Seminar notes: a nanobody for a ferredoxin-domain protein

The target is a (2Fe-2S) ferredoxin domain-containing protein from Bacteroidota.

Target sequence: MNIKVCVGSSCHLKGSYDVIEVFKEILKKYDVEDLVDLQASFCLGFCSQGVTVKADDLDEPTVKQIGKDELFIHNVNKDNAEELFAKEIYPLLNLK

Starting nanobody, numbered sequentially along the chain: QVQLQESGGGLVQPGGSLRLSCAASGSISIIIEMGWYRQTPGNQRELVATIYNRGTIEYADSLKGRFTISRENAENTVYLQMNSLKPEDTAIYYCKYYLLGYTSGLGDYWGQGTQVTVSS

Here is the predicted structure of the unmutated complex.
């Protein structure tokens, strides 16, 4: 699985790097660093919706379960990142 | 609401064994980790053992080989098998879950504790 954090807008650059750092700690805390490739990405197409995070490179069972091959999460910040990860991304890692 | 219930504590002689259990109930979305902590009077709670959702296990170094953590996923239950018990193992044992509840949110959830007393 890839997690991409949008860094494309100057108005979001400081917020995006905070989100990246928080995700690094979340991946360690949830014991999933080896399952997730965390990346910075330019222009995910949603700059007006705050910091956008995309999950992609989903396995086939996950794509069938959610009916799409990627997931977008908007308005992510250091304060809500962990709850959004736990609700929206962590269940998709197919941990059995 | 999410509720944790410990059981299996009590009085045991040195060298004896106990098996603690902790069942989580309520509106649970996902469990990230389950664990056991213990506390003696005047001290902070200390880690005994934890198990992650993926099955990775961590023990306190001093307890390796005597204590075993396990789980039953179908029942949201974690166990602590305690063997070769010593008087210094006397403490209140707490289960802790790190989980996301549908209504109670993401965080640590603690049981009320079960007393373990190792004495002749």
């Amino acid at each position: 699985m890839n997690i991409k954090v949008c860094v494309g807008s100057s108005c979001h650059l400081k917020g995006s790097y905070d989100v990246i750092e928080v995700f690094k700690e979340i991946l360690k805390k949830y014991d999933v660093e080896d399952l997730v490739d965390l990346q910075a990405s330019f222009c995910l197409g949603f700059c007006s919706q705050g910091v956008t995070v995309k999950a992609d490179d989903l396995d086939e069972p996950t794509v069938k379960q959610i009916g799409k091959d990627e997931l977008f999460i908007h308005n992510v910040n250091k304060d809500n990142a962990e709850e959004l990860f736990a609700k929206e991304i962590y269940p998709l890692l197919n941990l059995k | 609401q999410v509720q944790l219930q410990e059981s299996g504590g009590g009085l045991v002689q040195p060298g004896g064994s106990l098996r603690l259990s902790c069942a989580a109930s309520g509106s649970i979305s996902i469990i990230i980790e389950m664990g056991w902590y213990r506390q003696t009077p005047g001290n902070q709670r200390e880690l005994v053992a934890t198990i992650y959702n993926r099955g990775t296990i961590e023990y306190a170094d001093s307890l390796k080989g005597r204590f075993t953590i396990s789980r039953e996923n179908a029942e949201n239950t974690v166990y602590l098998q305690m063997n070769s018990l010593k008087p210094e193992d006397t403490a209140i044992y707490y289960c802790k879950y790190y989980l996301l509840g549908y209504t109670s949110g993401l965080g640590d959830y603690w049981g009320q504790g079960t007393q373990v007393t190792v004495s002749s």

Every structure and every binding outcome here is computed; none has been measured.

1. The first design carries two replacements, I32→F in CDR1 and R54→Q in CDR2. In the starting nanobody, I32 lies against the target's Y30 and Y90. R54 does more: it forms a salt bridge with the target's D34, hydrogen-bonds to the backbone of D31, and rests on L35 and L95. The pair brings a large predicted loss, and the starting nanobody remains the best design so far. The model does not settle on a position for this variant, so there are no new contacts to read. A likely contributor is charge, since glutamine is neutral and cannot form the salt bridge with D34, but the phenylalanine is not tested separately.

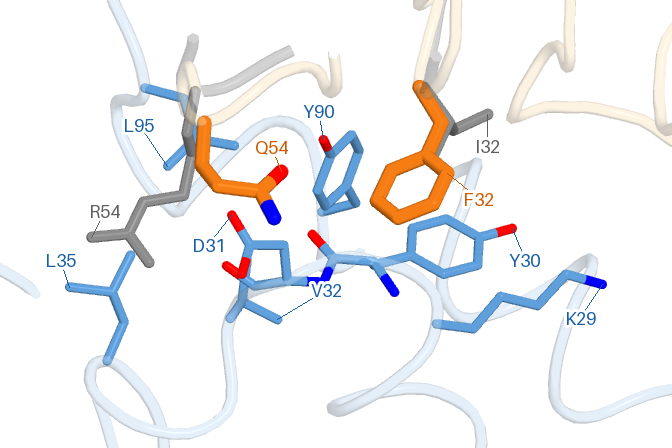
Close-up of I32→F and R54→Q laid onto the earlier design's pose, with the old side chains in gray, the new ones in orange and target residues including Y30, D31, L35 and Y90 in blue. In every panel, a dashed line is a polar contact in that particular model; some don't hold up in repeat predictions, and the text doesn't count them.

2. Next, I32→W is combined with T56→R. I32 still sits against Y30 and Y90, while T56, in CDR2, hydrogen-bonds to the target's D31. This design scores far below the best design so far, which stays in place. Again the predicted placement is too uncertain to give contacts. Arginine near an acidic residue looks reasonable on charge alone, so the loss is not explained by T56→R in any obvious way. Tryptophan is much larger than isoleucine and may not fit, though that is only an inference.

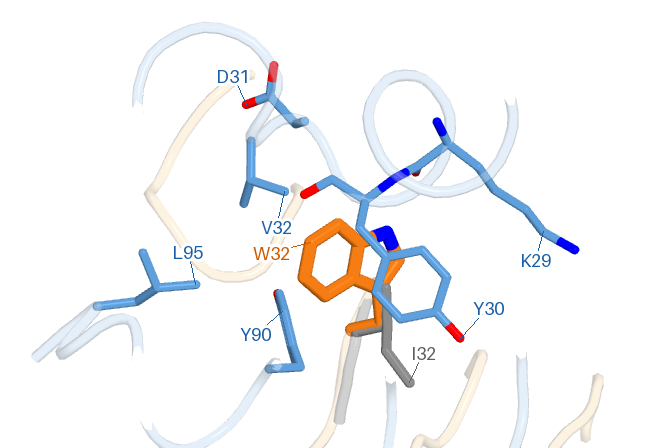
Close-up of I32→W laid onto the earlier design's pose, with Y30, D31, Y90 and L95 among the target residues drawn.

3. Here the replacements are I30→L in CDR1 and L100→K in CDR3. I30 touches the target's Y90 and P91, and L100 rests on A86 and K87, all on the same helix. The result is another large predicted loss, and the starting nanobody is kept. No reliable arrangement emerges for the new side chains. One plausible reason is that L100→K puts a positive charge beside the target's K87, which is also positive. The change from isoleucine to leucine is milder, but the design cannot tell us how much it matters.

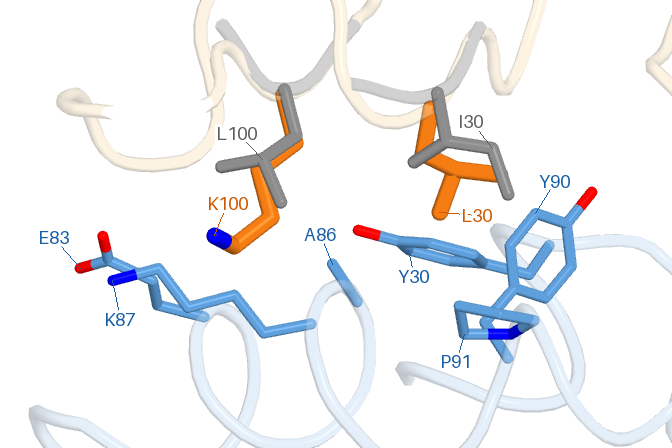
Close-up of I30→L and L100→K laid onto the earlier design's pose, with A86, K87, Y90 and P91 among the target residues drawn.

4. This design joins T56→D to L106→F. T56 has its hydrogen bond to D31, and L106, in CDR3, lies against the target's E82 and A86. Together they score far below the starting nanobody, which is still the best design so far. The model gives no trustworthy contacts for either new residue. Aspartate at 56 would bring a negative charge close to D31, so repulsion is a fair guess, with the share owed to phenylalanine unknown.

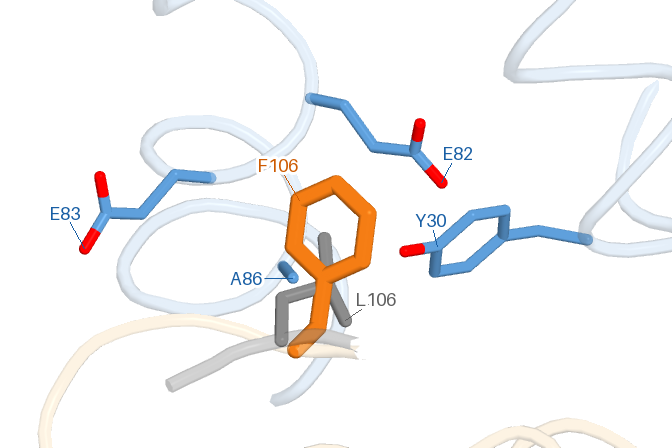
Close-up of L106→F, with the target's Y30, E82, E83 and A86 drawn.

5. Now I32→V goes in with L100→N. The first shortens the side chain facing Y30 and Y90; the second changes the leucine resting on A86 and K87. There is a plain predicted loss, less severe than a large one, and the starting nanobody carries on. The new contacts cannot be read with confidence. Asparagine is polar where leucine offered a greasy surface to A86, which may be part of the cost.

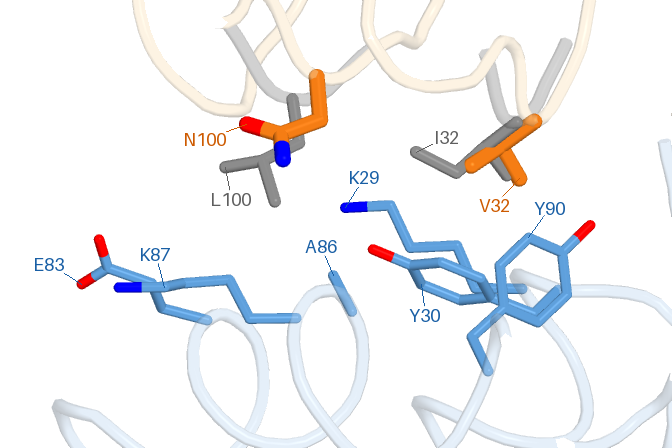
Close-up of I32→V and L100→N, with Y30, A86, K87 and Y90 among the target residues drawn.

6. A single replacement this time: Y98→N, in CDR3. Y98 hydrogen-bonds to both K29 and E82 of the target, and its ring lies against K29 and Y30. The design scores plainly below the best design so far, which does not change. Because nothing else is altered, the loss belongs to this position. The pose is uncertain, but asparagine is smaller and has no aromatic ring, so it probably cannot cover the same surface.

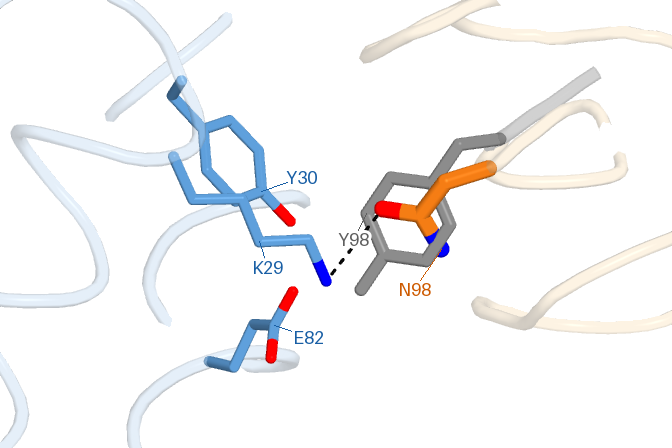
Close-up of Y98→N, with the target's K29, Y30 and E82 drawn.

7. The replacements are Y52→H in CDR2 and L106→N in CDR3. Y52 rests on the target's D31, and L106 on E82 and A86. A large predicted loss follows, so neither is carried forward. No dependable contacts are available for the histidine or the asparagine. Trading leucine for a polar side chain next to A86 may weaken the nonpolar contact there, although Y52→H could share the blame.

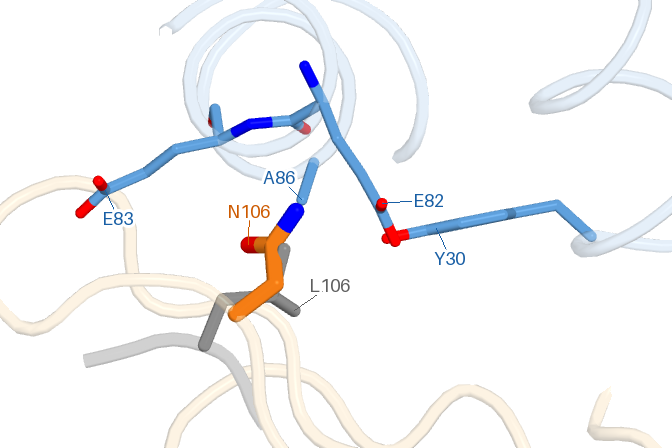
Close-up of L106→N laid onto the earlier design's pose, with the target's Y30, E82, E83 and A86 drawn.

8. I32→N is paired with L100→K. The old residues are the isoleucine against Y30 and Y90 and the leucine against A86 and K87. This design scores far below the starting nanobody, which remains in hand. Its placement on the target is unresolved. Both replacements swap a nonpolar side chain for a polar or charged one, and the likely consequence is poorer burial, but the two effects cannot be separated.

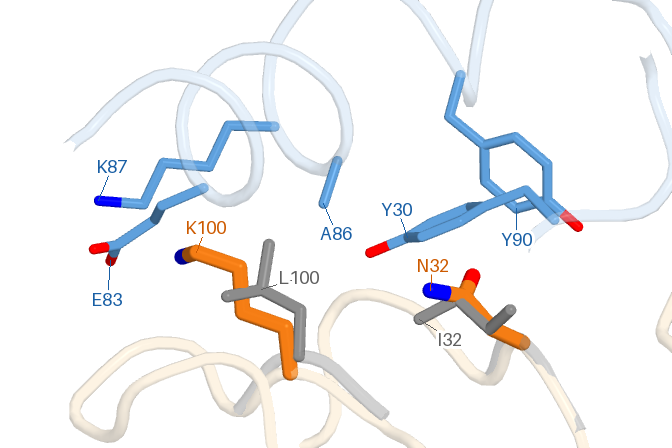
Close-up of I32→N and L100→K laid onto the earlier design's pose, with Y30, A86, K87 and Y90 among the target residues drawn.

9. Both replacements fall in CDR3: L100→N and L106→I. The two leucines share A86, with L100 also touching K87 and L106 also touching E82. The prediction is a large loss, and the best design so far is unchanged. There is no clear pose to interpret. L106→I keeps the side chain nonpolar, so the polar asparagine at 100 is the easier suspect, not a proven one.

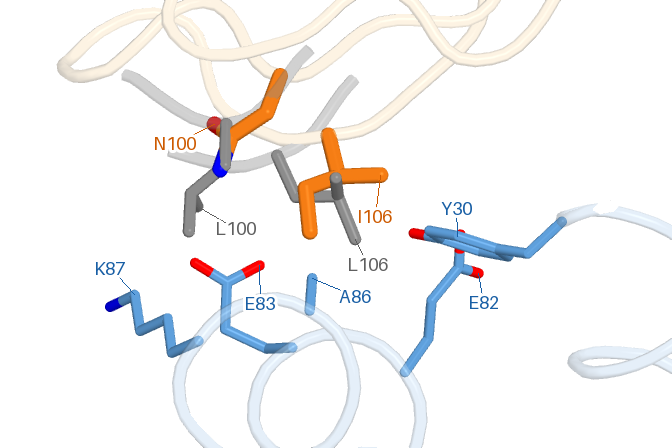
Close-up of L100→N and L106→I, with the target's Y30, E82, E83, A86 and K87 drawn.

10. One replacement, N53→K, in CDR2. N53 lies against the target's Y90 and L95. The design shows a predicted gain and becomes the best design so far. K53 touches the same two residues as the asparagine did, so the contacts do not explain the improvement. What this design does establish, within the model, is that the gain comes from this one position.

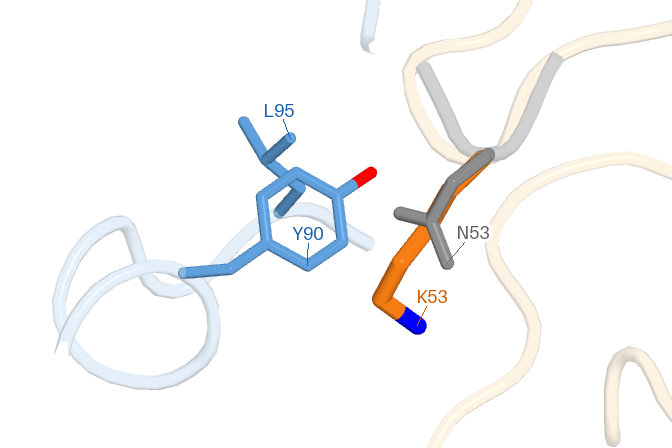
Close-up of N53→K, with the target's Y90 and L95 drawn.

11. Building on K53, this design makes I30→V and Y52→K. I30 touches Y90 and P91, and Y52 rests on D31. It scores above the N53→K design and replaces it as the best design so far. V30 keeps both contacts and adds A86. K52 stays against D31 and its side chain now hydrogen-bonds to the backbone of K28 and K29. Some contacts go: K53 leaves Y90, Y98 leaves Y30, and T56 keeps only its hydrogen bond to D31. Lysine's positive charge probably suits the neighborhood of D31, but the gain belongs to the pair.

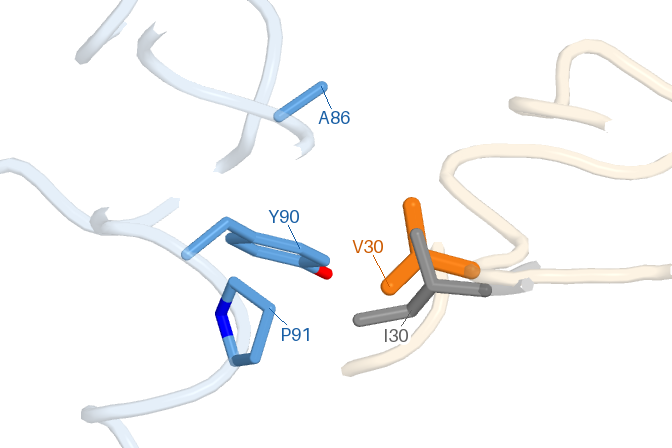
Close-up of I30→V, with the target's A86, Y90 and P91 drawn.

12. Two CDR3 replacements come next, Y98→R and L100→F. Y98 hydrogen-bonds to K29 and E82 and lies on K29; L100 now touches E83, A86 and K87. The outcome is a large predicted loss, and the previous design is kept. R98 gains a salt bridge with E82, yet it also sits close to K29, a like charge. F100 keeps A86 and K87 but not E83, and V30 loses A86. Repulsion from K29 may outweigh the new salt bridge.

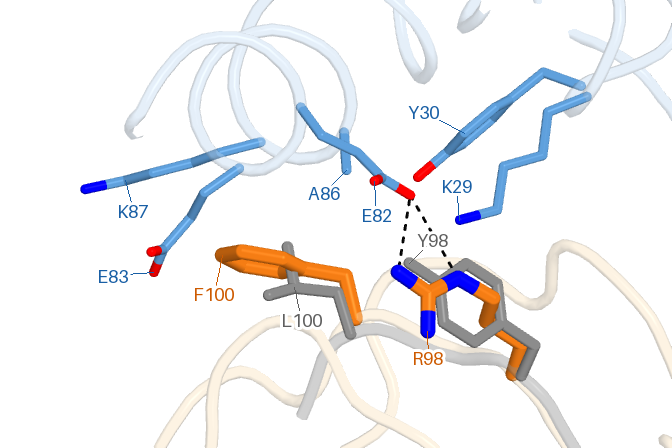
Close-up of Y98→R and L100→F, with K29, E82, E83, A86 and K87 among the target residues drawn.

13. I31→K in CDR1 is joined by K52→H in CDR2. I31 has only a slight contact with Y90, whereas K52 rests on D31 and hydrogen-bonds to the backbone of K28 and K29. The design scores plainly below the best design so far, which stays. K31 has the same slight contact as before. H52 retains the hydrogen bond to K29's backbone but loses K28 and D31. K53 regains Y90, while V30 loses A86. The reduced contact at 52 is the likelier reason, given how little changes at 31.

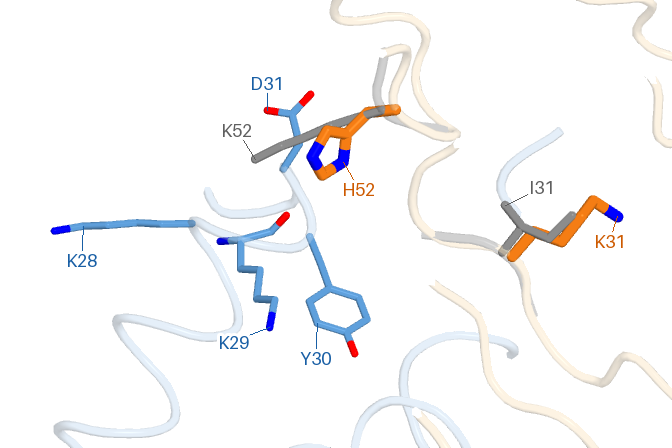
Close-up of I31→K and K52→H, with the target's K28, K29, Y30 and D31 drawn.

14. The replacements are I31→S and R54→Y. I31 still grazes Y90; R54 holds its salt bridge with D34, its hydrogen bond to the backbone of D31, and its contacts with L35 and L95. This pair gives a large predicted loss and is not kept. S31 has no lasting contact with the target. Y54 reaches V32, Y90 and L95, but the polar links to D31 and D34 are gone, and K53 loses L95. The new aromatic contacts apparently do not make up for the missing positive charge.

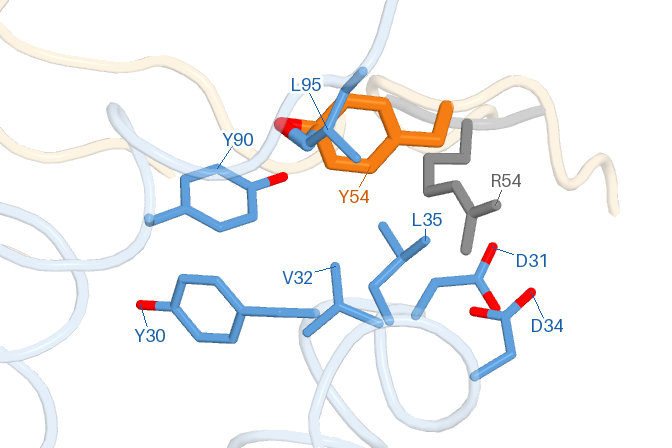
Close-up of R54→Y, with D31, V32, D34, Y90 and L95 among the target residues drawn.

15. Both replacements are in CDR2: K52→D and R54→M. The lysine rests on D31 and bonds to the backbone of K28 and K29, and the arginine pairs with D34. The combination scores far below the best design so far, which carries on. The model is unsure how this variant sits. Two positive charges disappear and one negative charge arrives near D31 and D34, so weaker attraction is a reasonable inference for the pair.

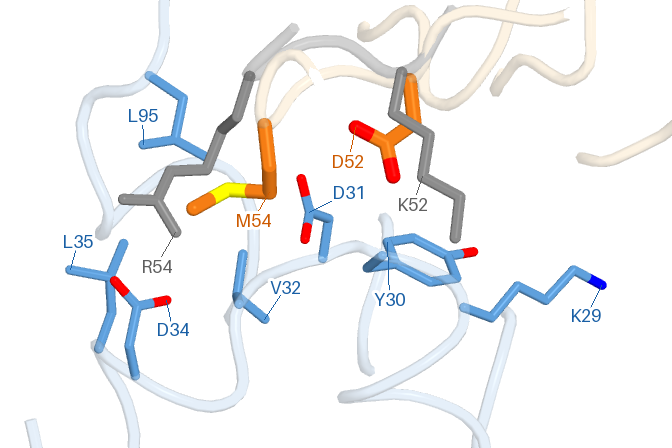
Close-up of K52→D and R54→M laid onto the earlier design's pose, with K29, D31, D34 and L35 among the target residues drawn.

16. I32→V returns, now with L100→F. In the current best design, I32 touches Y30, and L100 touches E83, A86 and K87. The score is about level, with neither a clear gain nor a clear loss, and the earlier design is retained. V32 still meets Y30, and F100 keeps all three of its leucine predecessor's contacts; only V30's contact with A86 is lost. Both positions stay nonpolar, which may be why so little changes.

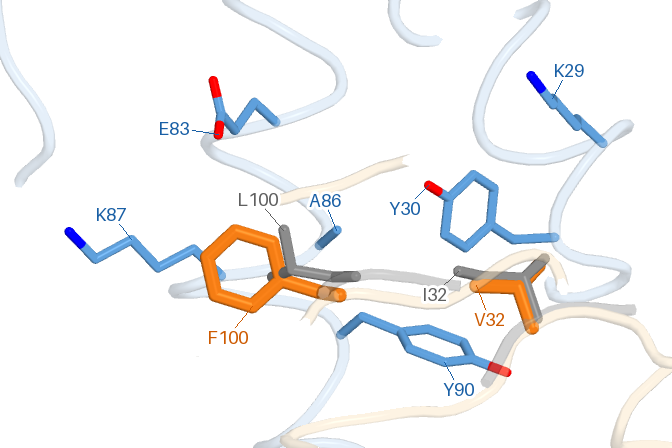
Close-up of I32→V and L100→F, with Y30, E83, A86, K87 and Y90 among the target residues drawn.

17. This design changes two CDR1 residues, S29→Y and I31→W. S29 makes no lasting contact with the target, and I31 only grazes Y90. There is a predicted gain, and this becomes the best design so far. Y29 lies against K87 and hydrogen-bonds to its backbone, while W31 touches Y90 no more than isoleucine did. I32 and K53 regain Y90, the unchanged framework residue R71 hydrogen-bonds to the backbone of K96, and V30 loses A86. The larger, aromatic Y29 is the likelier contributor, though W31 is never tested without it.

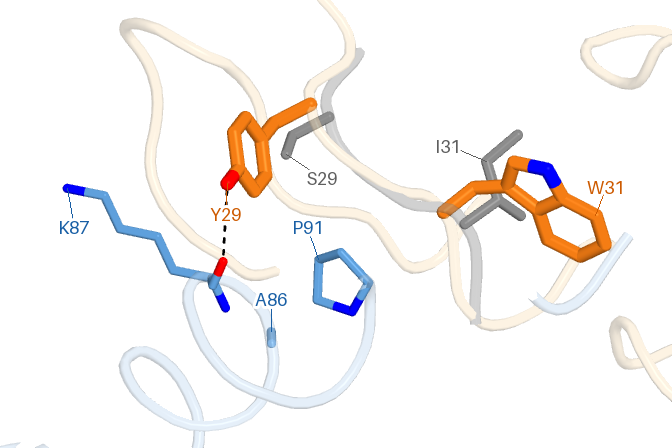
Close-up of S29→Y and I31→W, with the target's A86, K87 and P91 drawn.

18. Finally, Y29→H is made with R54→N. Y29 has its contact and hydrogen bond at K87, and R54 its salt bridge with D34, its bond to the backbone of D31, and its contacts with L35 and L95. The prediction is a large loss, so the design before it stands. No firm pose is available. Asparagine is short and uncharged, so losing the D34 salt bridge is a probable cause, with histidine's part unresolved.

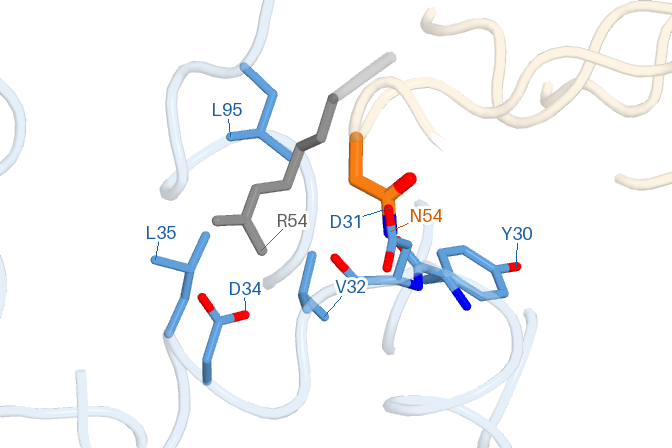
Close-up of R54→N laid onto the earlier design's pose, with D31, D34, L35 and L95 among the target residues drawn.

The best design overall is the one from paragraph 17, carrying S29→Y, I30→V, I31→W, Y52→K and N53→K. It is predicted to bind far better than the starting nanobody.

Best design: QVQLQESGGGLVQPGGSLRLSCAASGSIYVWIEMGWYRQTPGNQRELVATIKKRGTIEYADSLKGRFTISRENAENTVYLQMNSLKPEDTAIYYCKYYLLGYTSGLGDYWGQGTQVTVSS

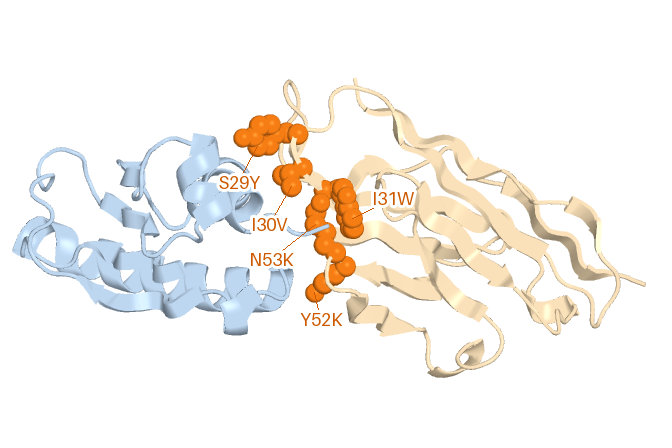
The whole complex, with the target in pale blue, the binder in pale orange, and the side chains that differ from the start shown as orange spheres.

So what does this target want from a binder? The predictions favor a positive CDR2 facing D31 and D34. Arginine at 54 is the steadiest feature: glutamine, tyrosine, methionine and asparagine all appear in designs with large losses, though always beside another replacement. Lysine at 53 helps on its own. Lysine at 52 arrives in a gaining pair, and histidine or aspartate there appears only in losing ones. Threonine at 56 is best left alone, since both arginine and aspartate come with large losses, again in pairs.

In CDR3, tyrosine at 98 suits K29 and E82. Asparagine there costs binding by itself in the model, and arginine also fares badly in a pair. Position 100 wants a nonpolar side chain against A86 and K87: leucine serves, phenylalanine is tolerated in one pair, and lysine and asparagine are best avoided. Leucine at 106 is the safe choice, as phenylalanine, asparagine and isoleucine all occur in losing pairs.

In CDR1, position 32 favors a modest nonpolar residue, isoleucine or perhaps valine, facing Y30 and Y90. Valine at 30 and tyrosine at 29 both come with gains, the latter reaching K87. Position 31 touches little, and its preference remains open.